# Mutations in a minibinder against ribosomal protein uL24

The target was the large ribosomal subunit protein uL24 from Bacteroidota.

Target sequence: MIKLHVKKGDNVVVIAGDHKSEQGKVLIVNVEKLTAIVEGVNLVSKHTRPNTENPKGGILKKEAPIHISNLKILDGKGKATRIGRKADEKTGKSVRYSKKTGEVIK

Starting binder sequence: NKRIKEIAKRGKEFFEKLGMSKKDHFSYYESLEYRLNEPEEYDDDPEEYEEIKEAELALRIYIYDKYFQ

The predicted pose of the binder on its target:
């Protein structure tokens, strides 16, 4: 089964479903449902009741969750890739890298 | 056979816990096919590729049983 491979702040591309080929930055990850909110992707219309920040209310677009299986991480060269892990020489801590290009991913 | 039944049982338990819609199950299946069409990406971890093949089989059985029976 699919493993949790995305983190908040990752740039991702959608590889399946209605939003295939769309790209964005991961804003939120739900580890229990294995879903993510991706900026600008899977926008749905939401009817907003009047409130102090939006007194008139209206229809707002908000990102809906996408299952992480539909996402691949984009590296610094914009390539959709799998992520490897290695020890950072300076800190000794595990860092992620692009298996396609070898670049370290934040 | 017995291995296929075990795969289907584990898959059913996993997929039901996620609470996905019908549309999400089909999208998940499409994502597994996408990954399986890049076999060279898994030369360094062939066990991961085998797990994706098992997930595809499990999800295919699950979709059939739930939506086409």
């Amino acid at each position: 089964m699919i493993k949790l491979h995305v983190k908040k702040g990752d740039n991702v591309v959608v590889i399946a479903g209605d939003h295939k080929s769309e790209q964005g930055k991961v804003l939120i990850v739900n580890v229990e449902k294995l879903t993510a909110i991706v900026e600008g992707v899977n926008l749905v219309s939401k009817h907003t009741r009047p409130n102090t920040e939006n007194p008139k209310g209206g229809i707002l677009k908000k990102e809906a969750p996408i299952h992480i299986s539909n996402l691949k991480i984009l590296d610094g060269k914009g390539k959709a890739t799998r992520i490897g892990r290695k020890a950072d020489e300076k800190t000794g801590k595990s860092v992620r890298y692009s298996k396609k290009t070898g670049e370290v991913i934040k | 056979n017995k291995r296929i039944k075990e795969i289907a049982k584990r898959g059913k338990e996993f997929f039901e816990k996620l609470g996905m819609s019908k549309k999400d199950h089909f999208s998940y299946y499409e994502s597994l096919e996408y990954r399986l069409n890049e076999p060279e990406e898994y030369d360094d971890d062939p066990e991961e590729y085998e797990e994706i093949k098992e997930a595809e089989l499990a999800l295919r059985i699950y979709i059939y049983d739930k939506y086409f029976q």

All structures and outcomes described here are model-based predictions, and none has been checked by experiment.

1. The E30D mutant was predicted to bind less avidly than the starting design, which remained the parent (the best design so far). In the binder's second helix, Glu30 had rested against target Ala16, hydrogen-bonded to the backbone of target Gly17 and formed a salt bridge with target Lys20. The candidate could not be placed reliably. Aspartate keeps the charge but is one methylene shorter, so reach probably mattered.

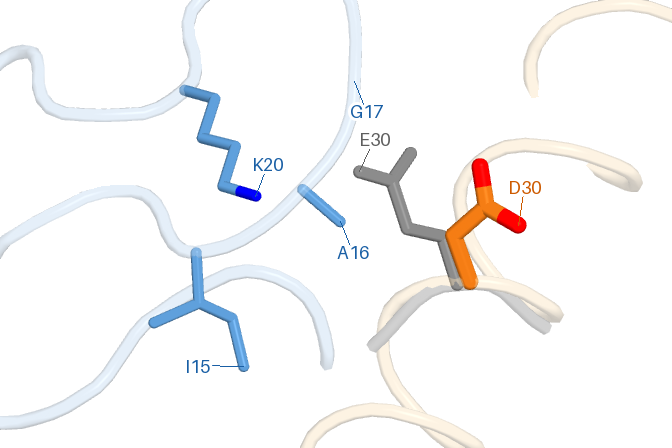
E30D beside target Ile15, Ala16, Gly17 and Lys20, with the old side chain gray, the new one orange and target residues blue. Only one of the repeated predictions is pictured each time, with dashes for its possible hydrogen bonds; only those that persist from model to model count as bonds in the text.

2. The predicted effect of E38Y was to weaken binding greatly, and it was dropped. Glu38, in a binder loop, had formed a salt bridge with target Lys72. Without a dependable structure for the candidate, the cost of losing that pair could not be separated from the difficulty of housing an aromatic ring.

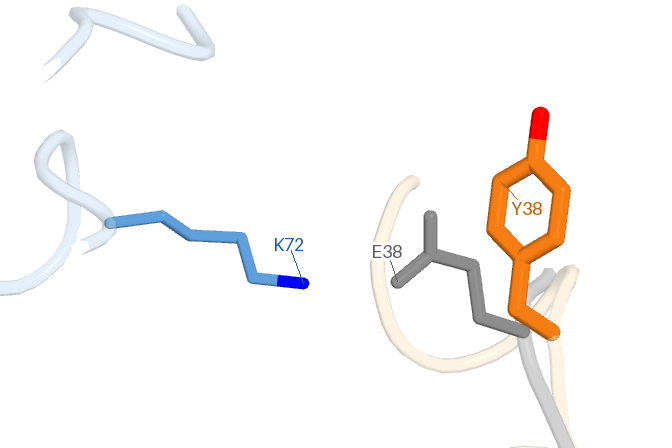
E38Y laid onto the parent's pose, near target Lys72.

3. With D44W, the modelled interaction was severely undermined, and the parent was kept. The binder's loop residue Asp44 had paired with target Arg82 and Lys99. Where the tryptophan would lie was uncertain, but a bulky, neutral indole seemed a poor substitute for a carboxylate beside these positive charges.

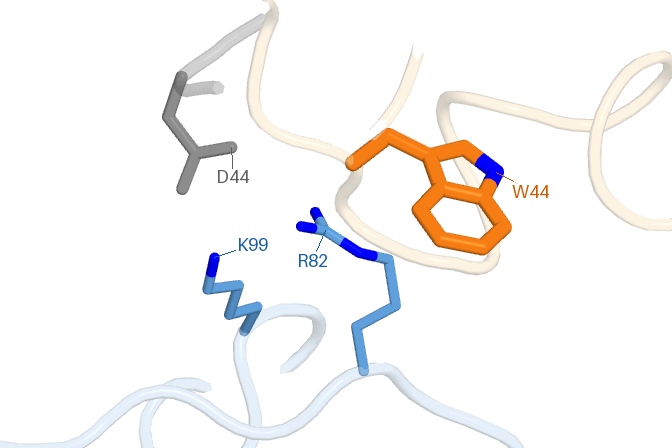
D44W laid onto the parent's pose, near target Arg82 and Lys99.

4. The K23E mutant was expected to bind less avidly than the parent and was set aside. Lys23, in the binder's second helix, had formed a salt bridge with target Asp18. No clear binding mode emerged, although reversing the charge plausibly turned attraction into repulsion.

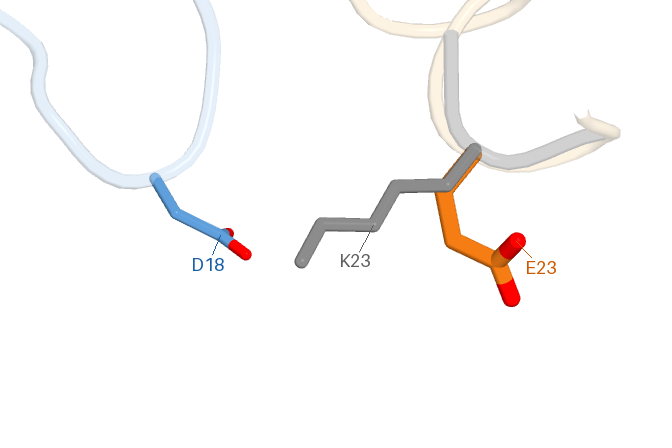
K23E near target Asp18.

5. What G11P, R35F and Y42H did to predicted binding was weaken it sharply, so none was retained. Binder Arg35 had packed against target Ile2 and Ile15 and hydrogen-bonded to the target backbone at Ser69 and Leu71. Binder Tyr42 had leaned on target Arg82, while binder Gly11 only grazed target Met1. Phenylalanine's side chain cannot donate hydrogen bonds, and proline may have distorted the first helix, but the complex was uncertain and no single mutation could be blamed.

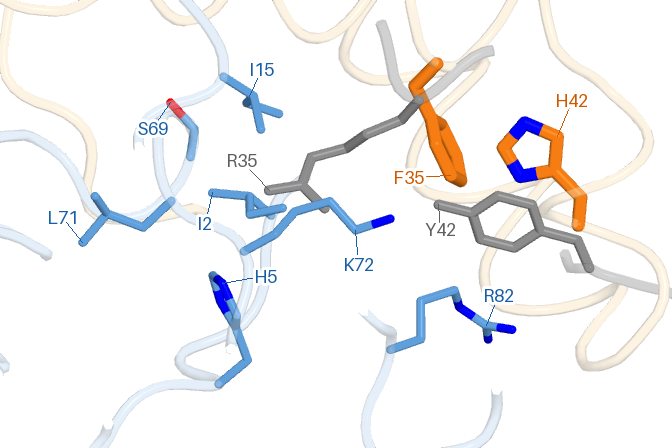
R35F and Y42H laid onto the parent's pose, with target Ile2, Ile15, Ser69, Leu71 and Arg82.

6. Owing to R35Y, E38Y and D44N, the computed interaction was badly undermined, and the parent stood. The candidate, whose position on the target was unresolved, lacked the arginine that had gripped the target backbone and the acids that had paired with target Lys72, Arg82 and Lys99. E38Y had been very damaging alone, so little could be learned about the other two mutations.

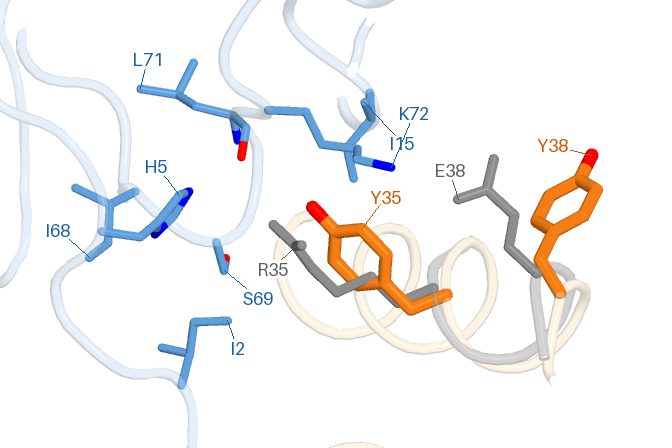
R35Y and E38Y laid onto the parent's pose, with target Ile2, Ile15, Ser69, Leu71 and Lys72.

7. The E30Q mutant was predicted to bind less avidly than the parent and was discarded. It gave no trustworthy complex. Glutamine has the length of binder Glu30 and can still hydrogen-bond, but cannot form a salt bridge with target Lys20. Taken with E30D, this suggested that the position needed both charge and reach.

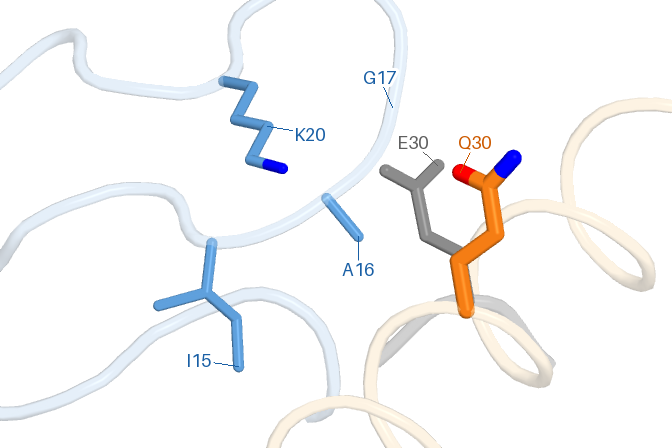
E30Q beside target Ile15, Ala16, Gly17 and Lys20.

8. The predicted effect of Y28M was to strengthen binding, and this candidate became the parent. In the binder's second helix, Tyr28 had touched target Ile2, His67 and Ser69 and hydrogen-bonded to the backbone of that isoleucine; Met28 kept only the packing against Ile2. Elsewhere, binder Phe14 reached target Ile2, binder Lys17 gained a backbone hydrogen bond with target Lys33, and binder Ser31 bonded to target Asn70, while binder Phe15 left target Met1. The slimmer, flexible methionine may have let its neighbours settle more favorably.

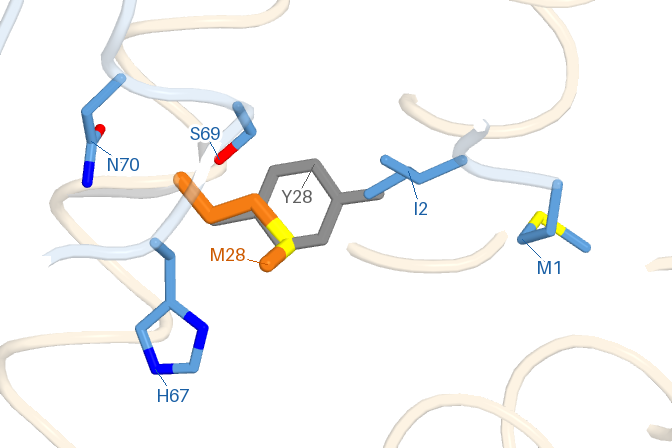
Y28M among target Met1, Ile2, His67, Ser69 and Asn70.

9. With F14M, L18Y, E30V and R35T, the modelled interaction was greatly undermined, and all four were dropped. In the binder's first helix, Phe14 had covered target Met1, Ile2 and Leu34, and Leu18 had met target Lys33 and Leu34. The new contacts could not be established. Valine and threonine probably could not replace the long polar side chains of binder Glu30 and Arg35, and both are β-branched, which helices tend to disfavor.

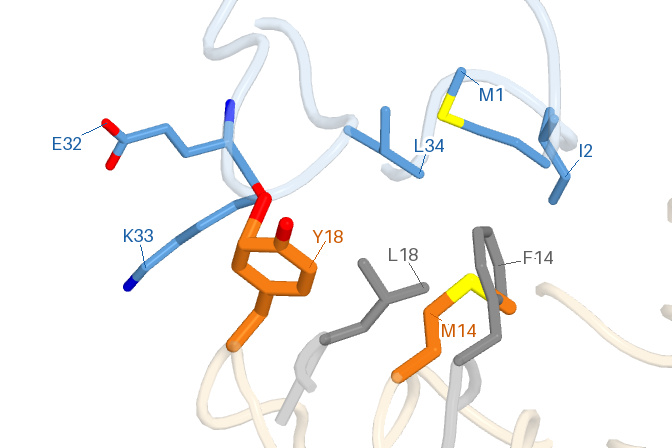
L18Y and F14M near target Met1, Ile2, Glu32, Lys33 and Leu34.

10. The mutant carrying S31V, E51A and A55E was expected to bind far less avidly than the parent and went no further. Binder Ser31 had nestled against target Ile15 and Ser69. In the binder's third helix, Glu51 had paired with target Lys3 and Ala55 had touched target Met1. Crowding, a lost salt bridge or a charge beside methionine could each have contributed, but no reliable structure distinguished among them.

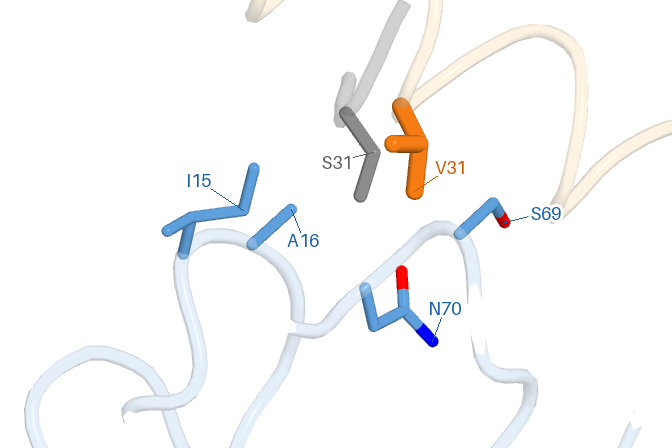
S31V beside target Ile15, Ala16, Ser69 and Asn70.

11. What S31A did to predicted binding was strengthen it, and the mutation was carried forward. The binder's serine had hydrogen-bonded to target Asn70 and the backbone of target Ser69. Alanine gave up those bonds but fitted against target Ile15, Ser69 and Asn70. A hydroxyl must shed water to enter an interface, and here its bonds may not have repaid that cost. Alanine's preference for helices may also have helped.

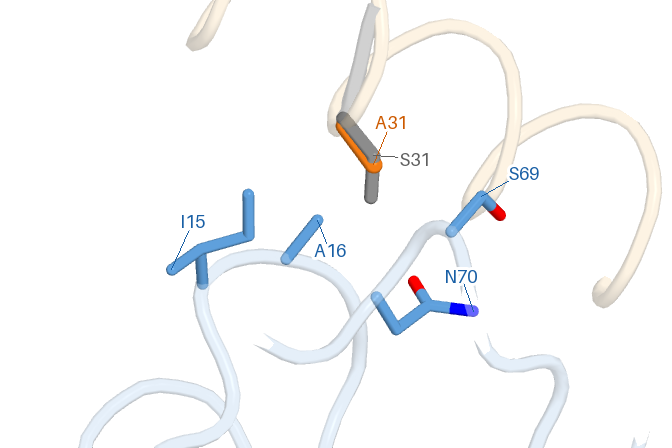
S31A beside target Ile15, Ala16, Ser69 and Asn70.

12. Through K17R, H25Y, E38P and D43E, the computed interaction was reinforced, and all four entered the parent. Binder Arg17 preserved the backbone hydrogen bond with target Lys33, while binder positions 25 and 43 had no lasting target contact before or after. Binder Pro38 gave up the salt bridge with target Lys72, and binder Glu41 lost its bridge with target Lys100, but binder Arg35 gained a hydrogen bond to the backbone of target Ile68. These contacts did not readily explain the gain. They did suggest that E38Y had suffered from something other than the lost charge alone.

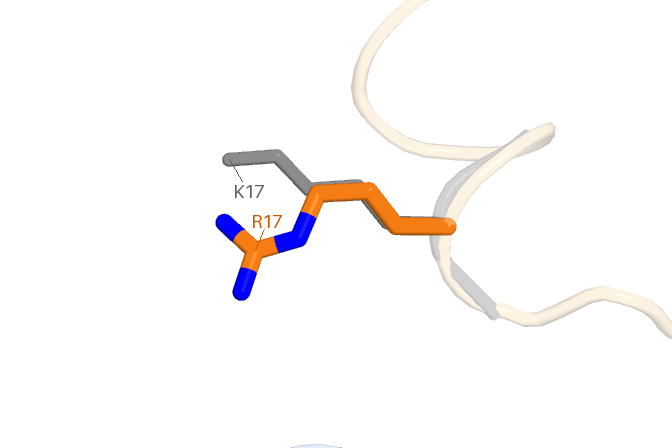
K17R, with no target residue close enough to be drawn.

13. The K23E mutant of this newer parent was predicted to bind less avidly, and lysine was again retained. This time the complex could be interpreted: binder Glu23 found no stable partner in place of the salt bridge with target Asp18. Binder Glu30 also lost its bridge with target Lys20, and a new backbone hydrogen bond between binder Leu18 and target Lys33 apparently did not compensate.

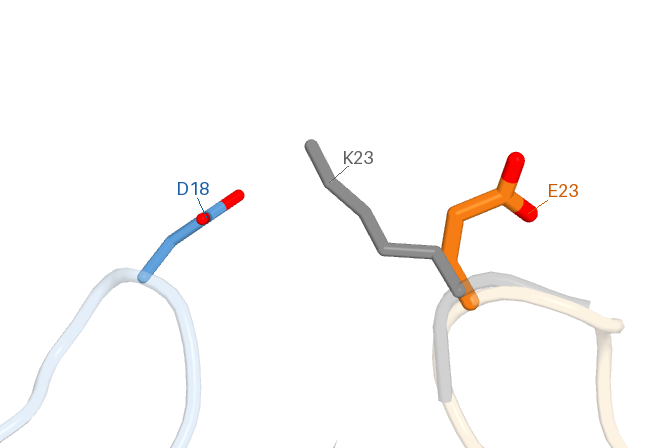
K23E near target Asp18.

14. The combined effect of A31Y, Y34W and A55V was to weaken predicted binding greatly, leaving the parent unchanged. Binder Ala31 had sat against target Ile15, Ser69 and Asn70, binder Tyr34 against target Ile15, and binder Ala55 against target Met1. Every mutation enlarged a side chain already touching the target, so crowding was a likely cause, though the candidate's placement was too doubtful to confirm it.

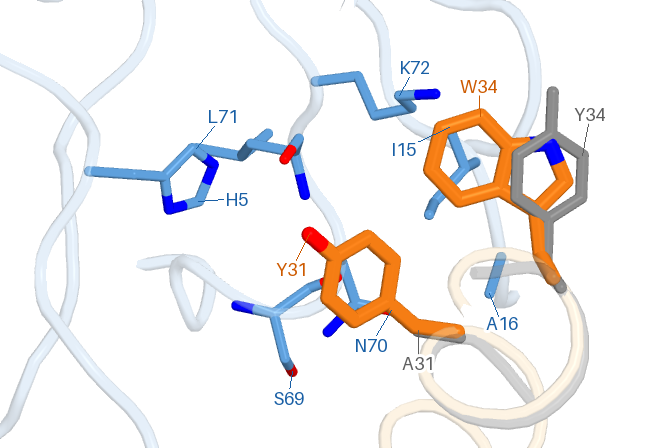
A31Y and Y34W laid onto the parent's pose, with target Ile15, Ser69, Asn70 and Lys72.

15. Owing to L18M, E41D and E51K, the modelled interaction was severely undermined, and the candidate was abandoned. Binder Leu18 had touched target Lys33, binder Glu41 had made a backbone hydrogen bond with target Arg82, and binder Glu51 had packed and paired with target Lys3. No convincing complex was obtained. Repulsion between the new lysine and target Lys3 was plausible, but that mutation was never tested alone.

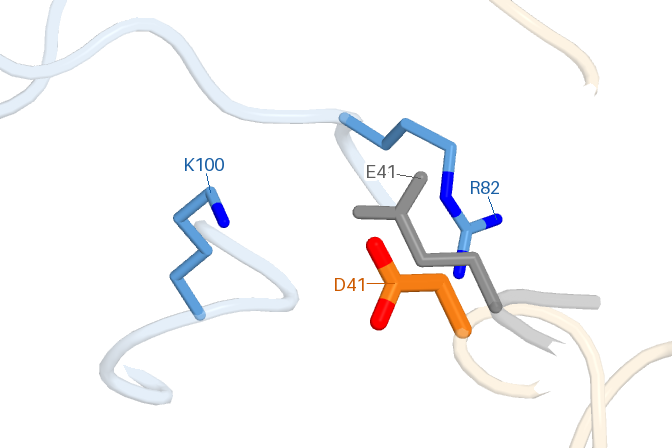
E41D near target Arg82 and Lys100.

16. The mutant carrying L18F, E33I and L57I was expected to bind more avidly than the parent, and replaced it. Where binder Leu18 had met only target Lys33, Phe18 spread across target Lys33, Leu34 and His67. Binder positions 33 and 57 made no persistent target contact in either form. Binder Leu32 also reached target Ile2, while binder Ala31 lost touch with target Asn70. The ring's broader packing offered the simplest explanation, although indirect help from the isoleucines could not be excluded.

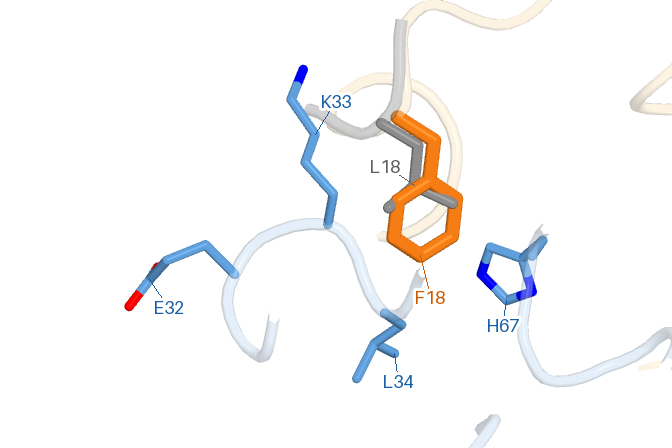
L18F among target Glu32, Lys33, Leu34 and His67.

Candidate 16 was the best design overall, with a confidently modelled interface and far stronger predicted binding than the start. It carried K17R, L18F, H25Y, Y28M, S31A, E33I, E38P, D43E and L57I.

Final binder sequence: NKRIKEIAKRGKEFFERFGMSKKDYFSMYEALIYRLNPPEEYEDDPEEYEEIKEAEIALRIYIYDKYFQ

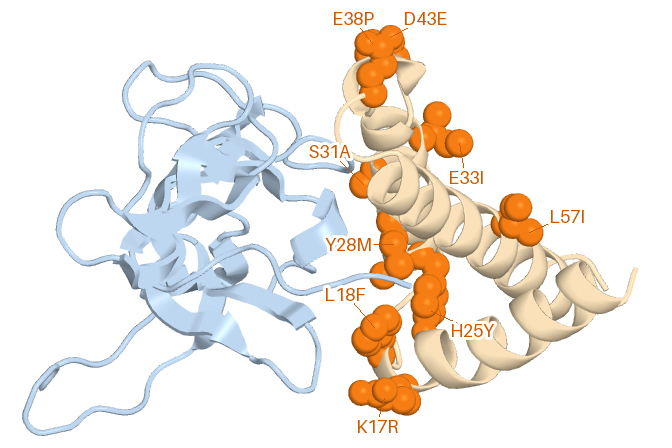
The final complex, with the target pale blue, the binder pale orange and side chains that differ from the start as orange spheres.

The predictions favored a binder with closely fitted nonpolar packing and complementary charges around it. Its first helix offered aromatic rings, Phe14 for target Met1 and Ile2, and Phe18 for target Lys33, Leu34 and His67. In its second helix, flexible Met28 was preferred to tyrosine against target Ile2, and small Ala31 to serine against target Ile15 and Ser69, even at the expense of hydrogen bonds.

Among polar residues, the predictions favored a positive binder Lys23 for target Asp18, a long, acidic Glu30 for target Lys20, and a compact, acidic Asp44 for target Arg82 and Lys99. Binder Arg35, bonded to the target backbone, and binder Glu51, paired with target Lys3, also appeared worth keeping, though they were changed only in combinations. The changes to avoid were reversing or removing these charges, shortening binder Glu30, placing tyrosine at binder position 38 and, less certainly, enlarging binder Ala31 or Ala55.